# Shaping a minibinder for an HxlR-type protein

Our target is an HTH hxlR-type domain-containing protein from Alphaproteobacteria.

Target sequence: MLSALEEAGLYVAKWAEQSAGGSLADCPVRGVLDRISDKWSMLLVMTLADGPRRFNQLRREVPDISQKMLTQTLRDLQRDGLVARRVYDTKPPSVEYRLTPMGESIIVPFGHLIEWASENHKRISSARTVFDAA

Starting binder sequence: SDEILKKYEKVYNELVEKFGEDSAEAMSFKRLFGRQLEKYEAGIEPERYEFLMKMLINFFQLEVYDADNQ

Here is the predicted structure of the unmutated complex.
């Protein structure tokens, strides 16, 4: 298994290469990064990282998320290719949501970004305070 | 594993203090972490579930920091 540092380095280098290419107005990678940075998208990705879930299971496991918000967030994640909806030929048919291989692949780099944010939150807040006082 | 549990307990207690024991924040953290810990202790993909547990801790630590930002 690659270390978390090696994996983070690979993803940061790839992101930097795309940004250095000029305009990012229609970059699909940037669109995906923007979408998953919202609170509900992150929480759903982390929930689905533990395995597939039916809609009502997700509602129970993420309290406070409204049915409307859950439906919209799952649709957005599907549109971006991070989540797949699958219908099984059972009686009655059952429907599950799961991470795609691409959705699985973003867990490590995103986990490192969250770790960085958690470790640096106080420094960032202090820097903002100093800047705003100037 | 003991280090992870200590970090979990610290963040969980802070979530309870800031949001309440019955809050979505505290309940979601406890339930999701518990499921991941269960998989880890059963030996199911232990490196993956260790990473996921750390990720959850860091995610909910940010929720605590947001509450302190008042």
């Amino acid at each position: 298994m690659l270390s978390a540092l090696e994996e983070a380095g690979l993803y940061v280098a790839k992101w930097a290469e795309q940004s250095a290419g000029g305009s990012l107005a229609d970059c699909p990678v940037r669109g995906v990064l923007d979408r998953i940075s919202d609170k509900w998208s992150m929480l759903l990705v982390m929930t689905l990282a533990d395995g597939p879930r039916r809609f009502n299971q997700l509602r129970r496991e993420v309290p406070d998320i409204s049915q409307k918000m859950l439906t919209q967030t799952l649709r957005d994640l599907q549109r971006d290719g991070l989540v797949a909806r699958r219908v099984y030929d059972t009686k009655p048919p059952s429907v599950e949501y799961r991470l795609t291989p691409m959705g699985e692949s973003i867990i490590v780099p995103f986990g490192h970004l969250i770790e960085w944010a958690s470790e640096n939150h106080k420094r960032i807040s202090s820097a903002r305070t100093v800047f705003d006082a100037a | 594993s003991d280090e992870i549990l200590k970090k979990y307990e610290k963040v969980y207690n802070e979530l309870v203090e800031k949001f309440g024991e019955d809050s979505a924040e505290a309940m979601s953290f406890k339930r999701l972490f518990g499921r991941q810990l269960e998989k880890y202790e059963a030996g199911i993909e232990p490196e993956r579930y260790e990473f996921l547990m750390k990720m959850l801790i860091n995610f909910f630590q940010l929720e605590v920091y947001d509450a302190d930002n008042q």

None of these binders has been made or tested; every structure and binding effect is a computed prediction.

## Helix 2 and the target's acidic residues

We begin with S28M and L32N, both in the binder's helix 2. This design is predicted to be about as effective a binder as the starting sequence, our baseline. Binder S28 only grazes the target, whereas methionine reaches target L43 and V62. Meanwhile, binder L32 rests against target T47, and asparagine hardly keeps that contact. A hydrophobic gain may be offsetting a hydrophobic loss. We keep neither substitution.

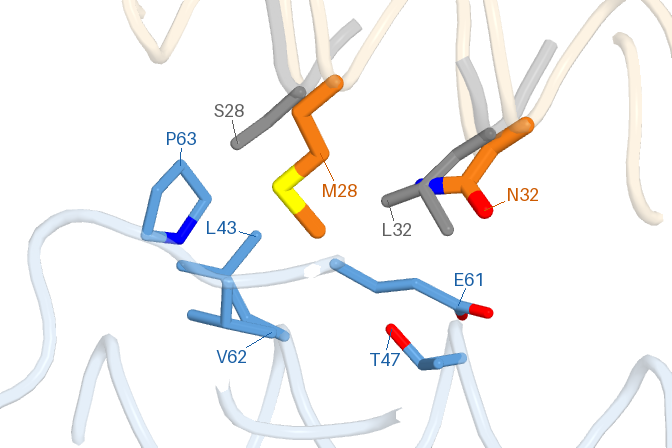
S28M and L32N near target L43, T47 and V62, with old side chains in gray, new ones in orange and target residues in blue. Each close-up shows one of several predicted models, with close polar atoms joined by dashes; the discussion ignores those that don't recur across predictions.

Next come R31D in helix 2 and L62H in helix 3. Together they are predicted to render the binder far less sticky toward the target. Aspartate loses the hydrogen bond from binder R31 to the backbone of target R60. Histidine stays against target A117, as leucine does, and hydrogen-bonds to target S118. Perhaps a negative charge is unwelcome near target E61, or histidine suits the leucine's site poorly; the pair cannot tell us which.

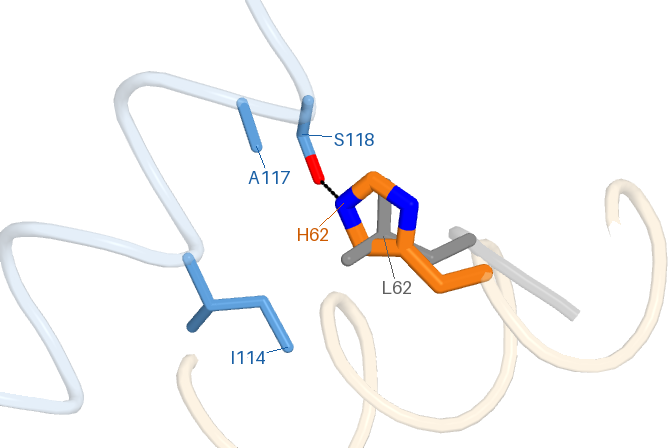
L62H beside target I114, A117 and S118.

Now take K39R, in the binder's helix 2. This variant is expected to bind about as avidly as the baseline. The lysine forms a salt bridge with target D50, and arginine preserves it while adding some packing against the same residue. Either positive side chain seems to serve, and the lysine stays.

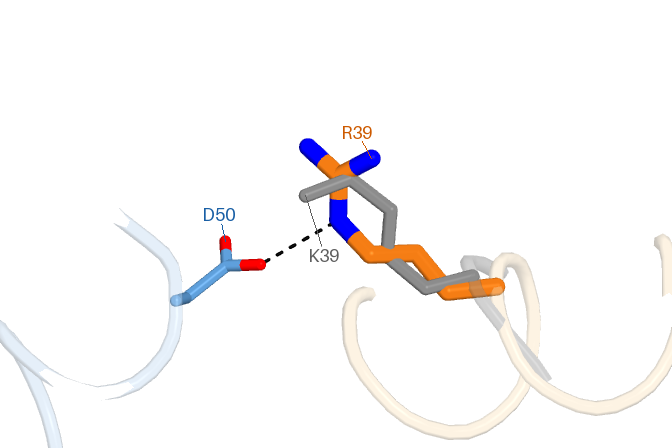
Binder substitution K39R beside target D50.

## Along helix 3

For the binder carrying K39Y and F59V, predicted association with the target is disfavored relative to the baseline. Tyrosine still touches target D50 but cannot make the salt bridge. In helix 3, binder F59 lies against target M42, L43, M46 and I114, and valine reaches only M42. Binder Y49 also loses its hydrogen bond to target D50, and binder M55 loses contact with target I114. Valine is plausibly too small for this hydrophobic patch, though the lost charge pair could matter too.

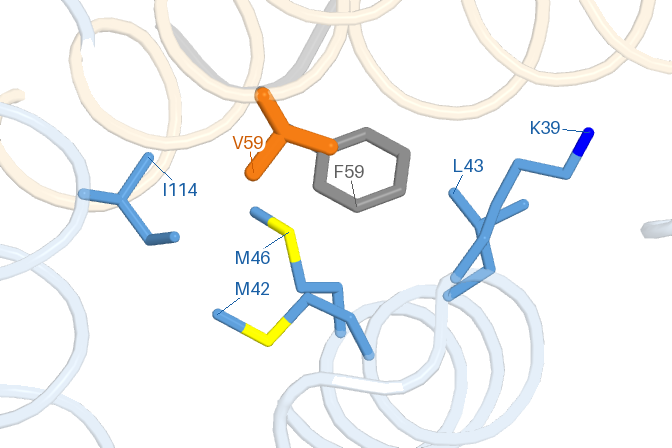
F59V among target M42, L43, M46 and I114.

If we give the binder N58A and Y65E, toward the end of helix 3, it is predicted to bind the target worse. Alanine retains the asparagine's contacts with target I114 and E115 but falls short of S118. Glutamate, like the tyrosine it replaces, lies against target H121, which binder L62 now touches too. The cost may come from losing the S118 contact, from taking an aromatic ring away from the histidine, or from both.

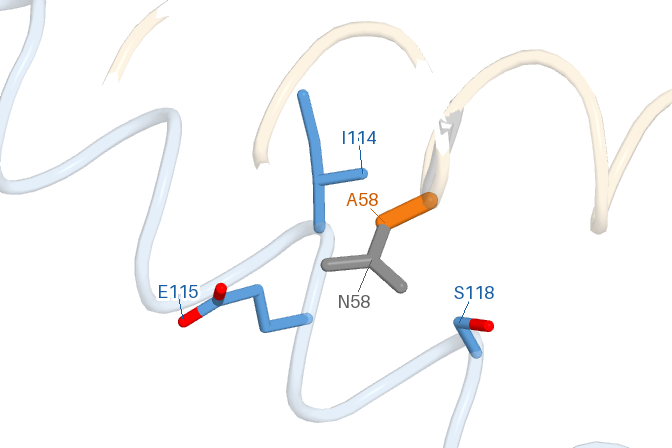
N58A beside target I114, E115 and S118.

With Y49A and E63F, at opposite ends of helix 3, the binder is predicted to rank alongside the baseline. Alanine gives up the tyrosine's hydrogen bond and packing with target D50. Phenylalanine still leans on target K39, but without the glutamate's salt bridge. Notice, though, that binder E25 now pairs with that lysine, and binder R35 settles against target D50. These new partners may make up the difference. We stay with the starting sequence.

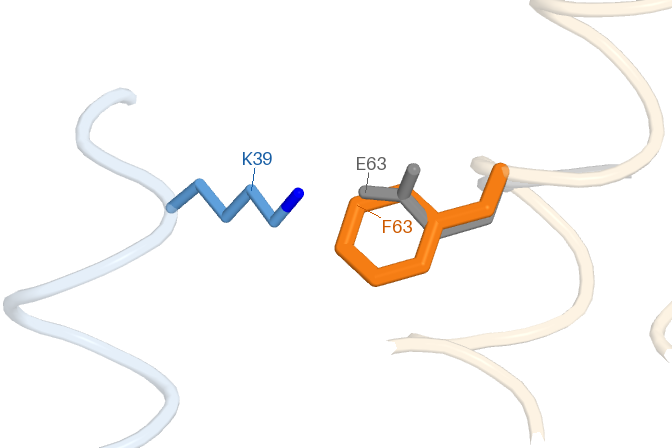
E63F beside target K39.

Consider E47G and Y49V, both early in helix 3. As a variant of the baseline, this is predicted to be an equally effective binder, so again we carry nothing forward. Binder position 47 has no lasting target contact with either residue. Valine loses the tyrosine's interactions with target D50, while binder Q36 picks up a hydrogen bond there. Together with the previous design, this suggests that binder Y49 is dispensable when another side chain can attend to D50.

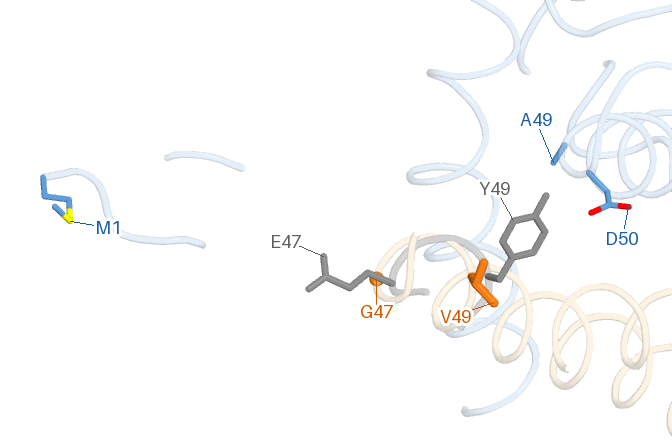
Y49V and E47G with target M1, A49 and D50.

## The patch around target G111

Our next substitutions, F51R and M55F, sit a turn apart on helix 3. They are predicted to make the binder much less sticky toward the target. Binder F51 covers target I107, V108 and G111, and arginine keeps only V108. The new phenylalanine retains the methionine's partners and adds target M42, but binder F59 loses target M46 and I114. Fresh contacts from binder L52 and L62 do not rescue the design. We might blame a charge on a nonpolar surface, or a new ring crowding its neighbor.

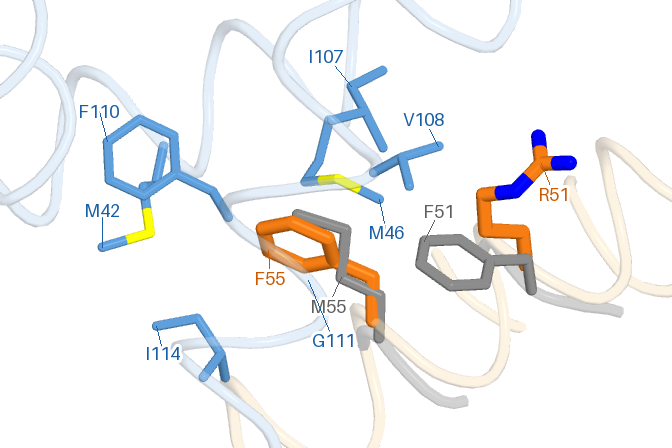
M55F and F51R with target M42, M46, I107, V108, F110, G111 and I114.

What about F51T by itself? This variant is predicted to bind less avidly than the baseline. Threonine holds none of the ring's contacts with target I107, V108 and G111, although binder F59 gains one with target K39. Because this substitution stands alone, we can assign the loss to position 51. Glycine leaves room on a helix surface, and a broad ring presumably covers that space and the adjoining hydrophobic residues better than a short, polar side chain.

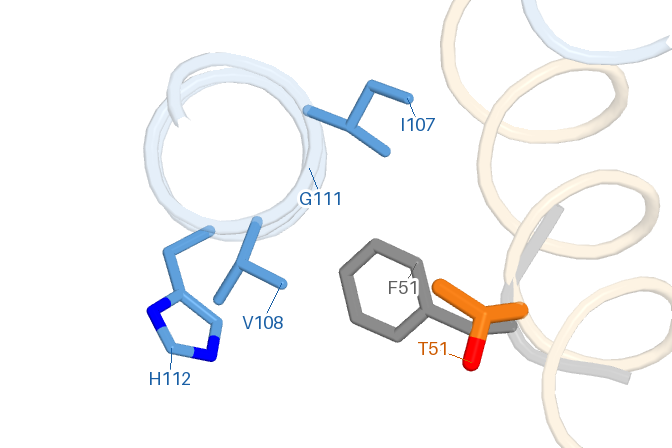
F51T facing target I107, V108, G111 and H112.

## The target's R60 to D64 stretch and the central helices

Back in helix 2, we try R31Q. For this binder, predicted association is on par with the baseline. The arginine's hydrogen bond to the backbone of target R60 disappears, and glutamine merely brushes target R60 and E61. That bond therefore seems to be worth little, and its loss alone is unlikely to explain the large drop with R31D and L62H. The baseline is still our starting sequence.

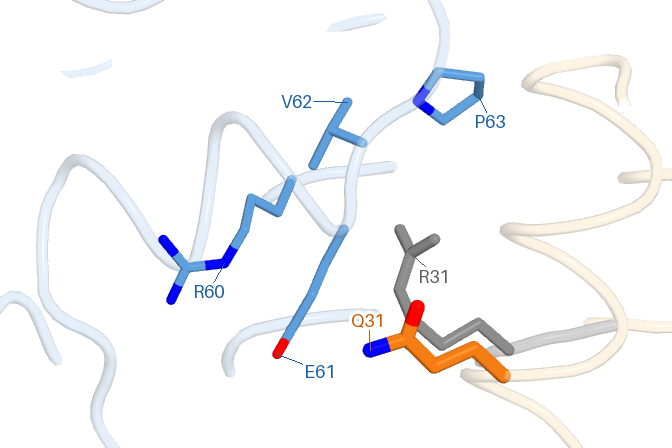
R31Q beside target R60, E61, V62 and P63.

Give the binder F60Y, in helix 3, and it is predicted to bind the target better. Both rings rest on target L43, and neighboring binder F59 gains a contact with target K39. Tyrosine adds a hydroxyl, but we see no hydrogen bond from it to the target, so the contacts do not fully explain the gain. F60Y becomes part of the baseline.

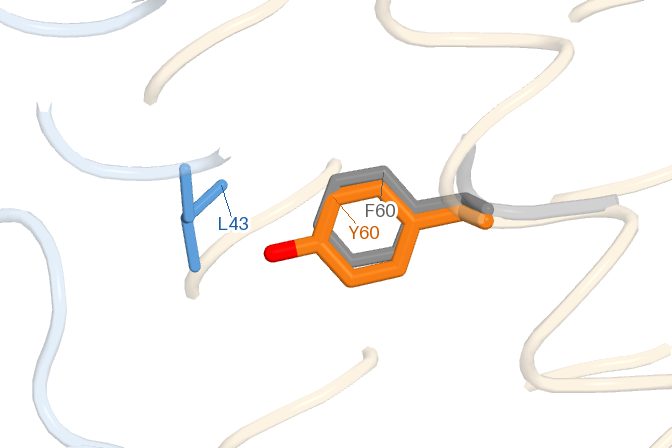
F60Y beside target L43.

With L52V and N58E added to helix 3, the binder is expected to rank far below this new baseline. Valine keeps the leucine's contact with target A49. Glutamate preserves a hydrogen bond to target S118, which binder N58 makes in this baseline, but lets go of target I114 and E115. Elsewhere, binder K39 and Y49 lose their salt bridge and hydrogen bond to target D50, and binder M55 trades target I114 for I107. Repulsion from target E115 is one possible cause, though the shorter valine could also shift the helix.

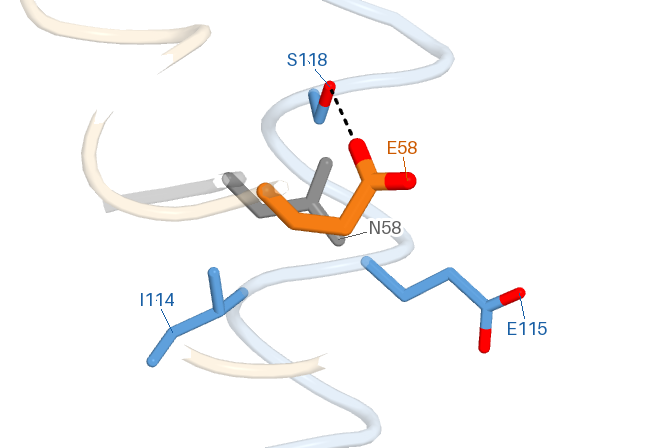
N58E beside target I114, E115 and S118.

Now we pair R31Y in helix 2 with L56A in helix 3. This variant is predicted to be a stronger binder than the baseline. Tyrosine exchanges the arginine's backbone hydrogen bond for packing against target E61 and P63. Alanine nearly withdraws from target M46, while binder L32 moves over to M46 from target T47. Aromatic rings often sit well against proline, and the smaller alanine may make room for L32, but we cannot credit either substitution separately. Both join F60Y in the baseline.

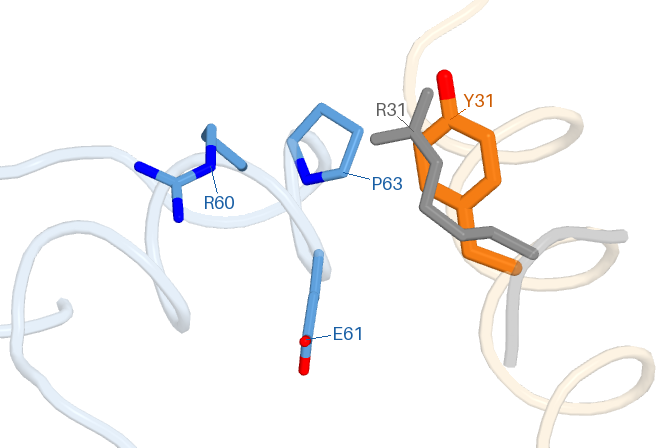
R31Y beside target R60, E61 and P63.

The next substitution is S28I, in helix 2. It is predicted to leave the binder far less sticky toward the target. In the current baseline, binder S28 hydrogen-bonds to the backbone of target D64. Isoleucine cannot do that, and the variant has no reliably predicted binding arrangement from which to read new contacts. Recall that methionine here is tolerated alongside L32N in the starting sequence, where that bond is absent. Size alone is thus an incomplete explanation; the lost bond or isoleucine's branching near the backbone may matter. We keep the serine.

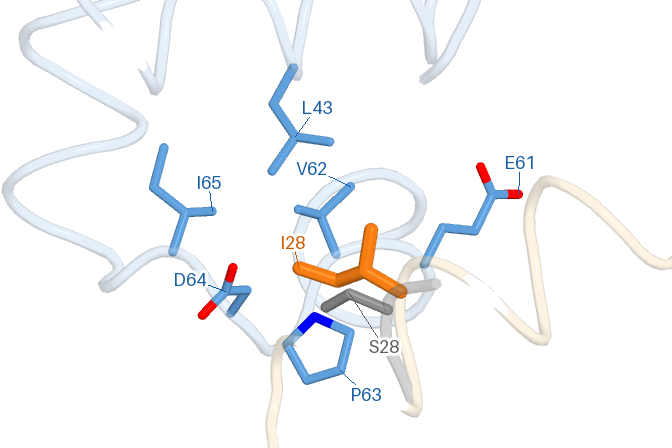
S28I laid onto the baseline's pose, near target L43, V62, P63 and D64.

## The far end of helix 3 and its hydrophobic face

Then we have N58W and Y65S. This variant is expected to bind much less avidly than the baseline. Tryptophan keeps the asparagine's packing partners and adds target G111, but loses the hydrogen bond to target S118, which binder Q61 now supplies. Serine retains target H121 and loses the tyrosine's contact with S118. Farther away, binder Y31 comes off target P63. The bulky ring may alter how the binder sits, or the tyrosine may be missed. Neither substitution goes forward.

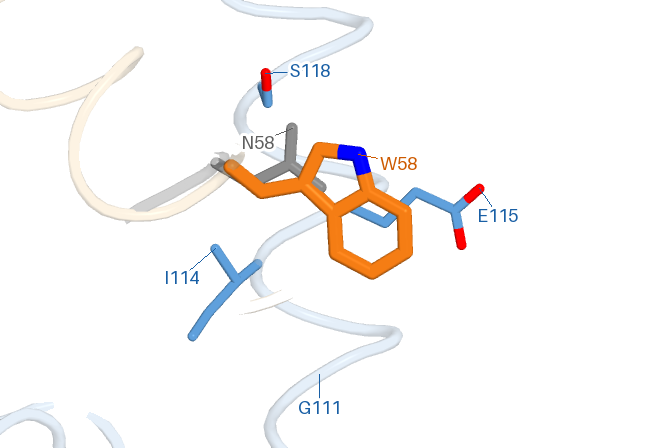
N58W beside target G111, I114, E115 and S118.

For the binder carrying F51S and F59R, both in helix 3, predicted association is strongly disfavored relative to the baseline. Binder F51 normally covers the patch around target G111, and binder F59 spans target K39, M42, L43, M46 and I114. The variant cannot be placed on the target with confidence, so we reason from what it removes. Serine probably leaves its patch uncovered, as threonine does, while arginine would bring a positive charge into a greasy site beside a target lysine.

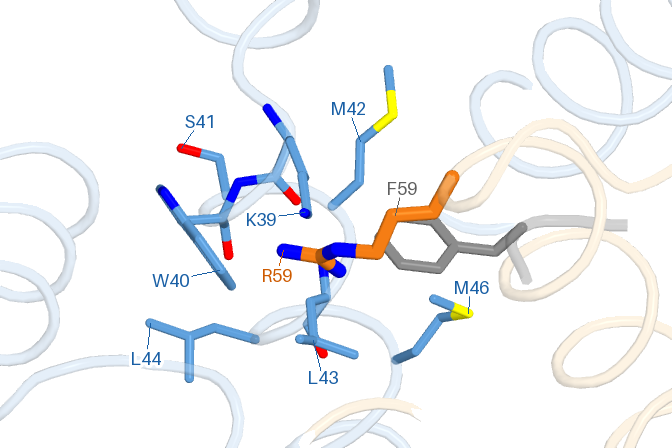
F59R laid onto the baseline's pose, near target K39, M42, L43 and M46.

## The interface as a whole

Our best design carries R31Y, L56A and F60Y. It is predicted to bind better than the starting sequence, and its interface is modelled with confidence.

Final binder sequence: SDEILKKYEKVYNELVEKFGEDSAEAMSFKYLFGRQLEKYEAGIEPERYEFLMKMAINFYQLEVYDADNQ

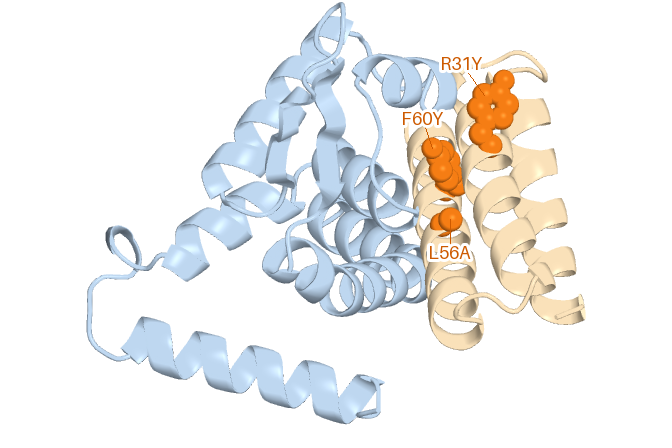
The final complex, with the target in pale blue, the binder in pale orange and the side chains from R31Y, L56A and F60Y as orange spheres.

So what does this target want? The predictions favor a hydrophobic face on binder helix 3, with F51, M55 and F59 covering the target surface from M42 and M46 across to I107 and I114. The evidence for a large ring is clearest at binder position 51, and tyrosine is preferred to phenylalanine at 60. On helix 2, they favor Y31 against target P63, together with a small alanine at 56 on helix 3, and a serine at 28 that can bond to the target's backbone. Binder position 39 accepts lysine or arginine opposite target D50, while 47, 49 and 63 appear more forgiving.

The predictions argue against threonine at binder position 51 and isoleucine at 28. From paired substitutions, and so with less certainty, they also discourage shrinking or charging the rings at 51 and 59, replacing binder N58, L62 or Y65, and placing acidic side chains near target E61 or E115.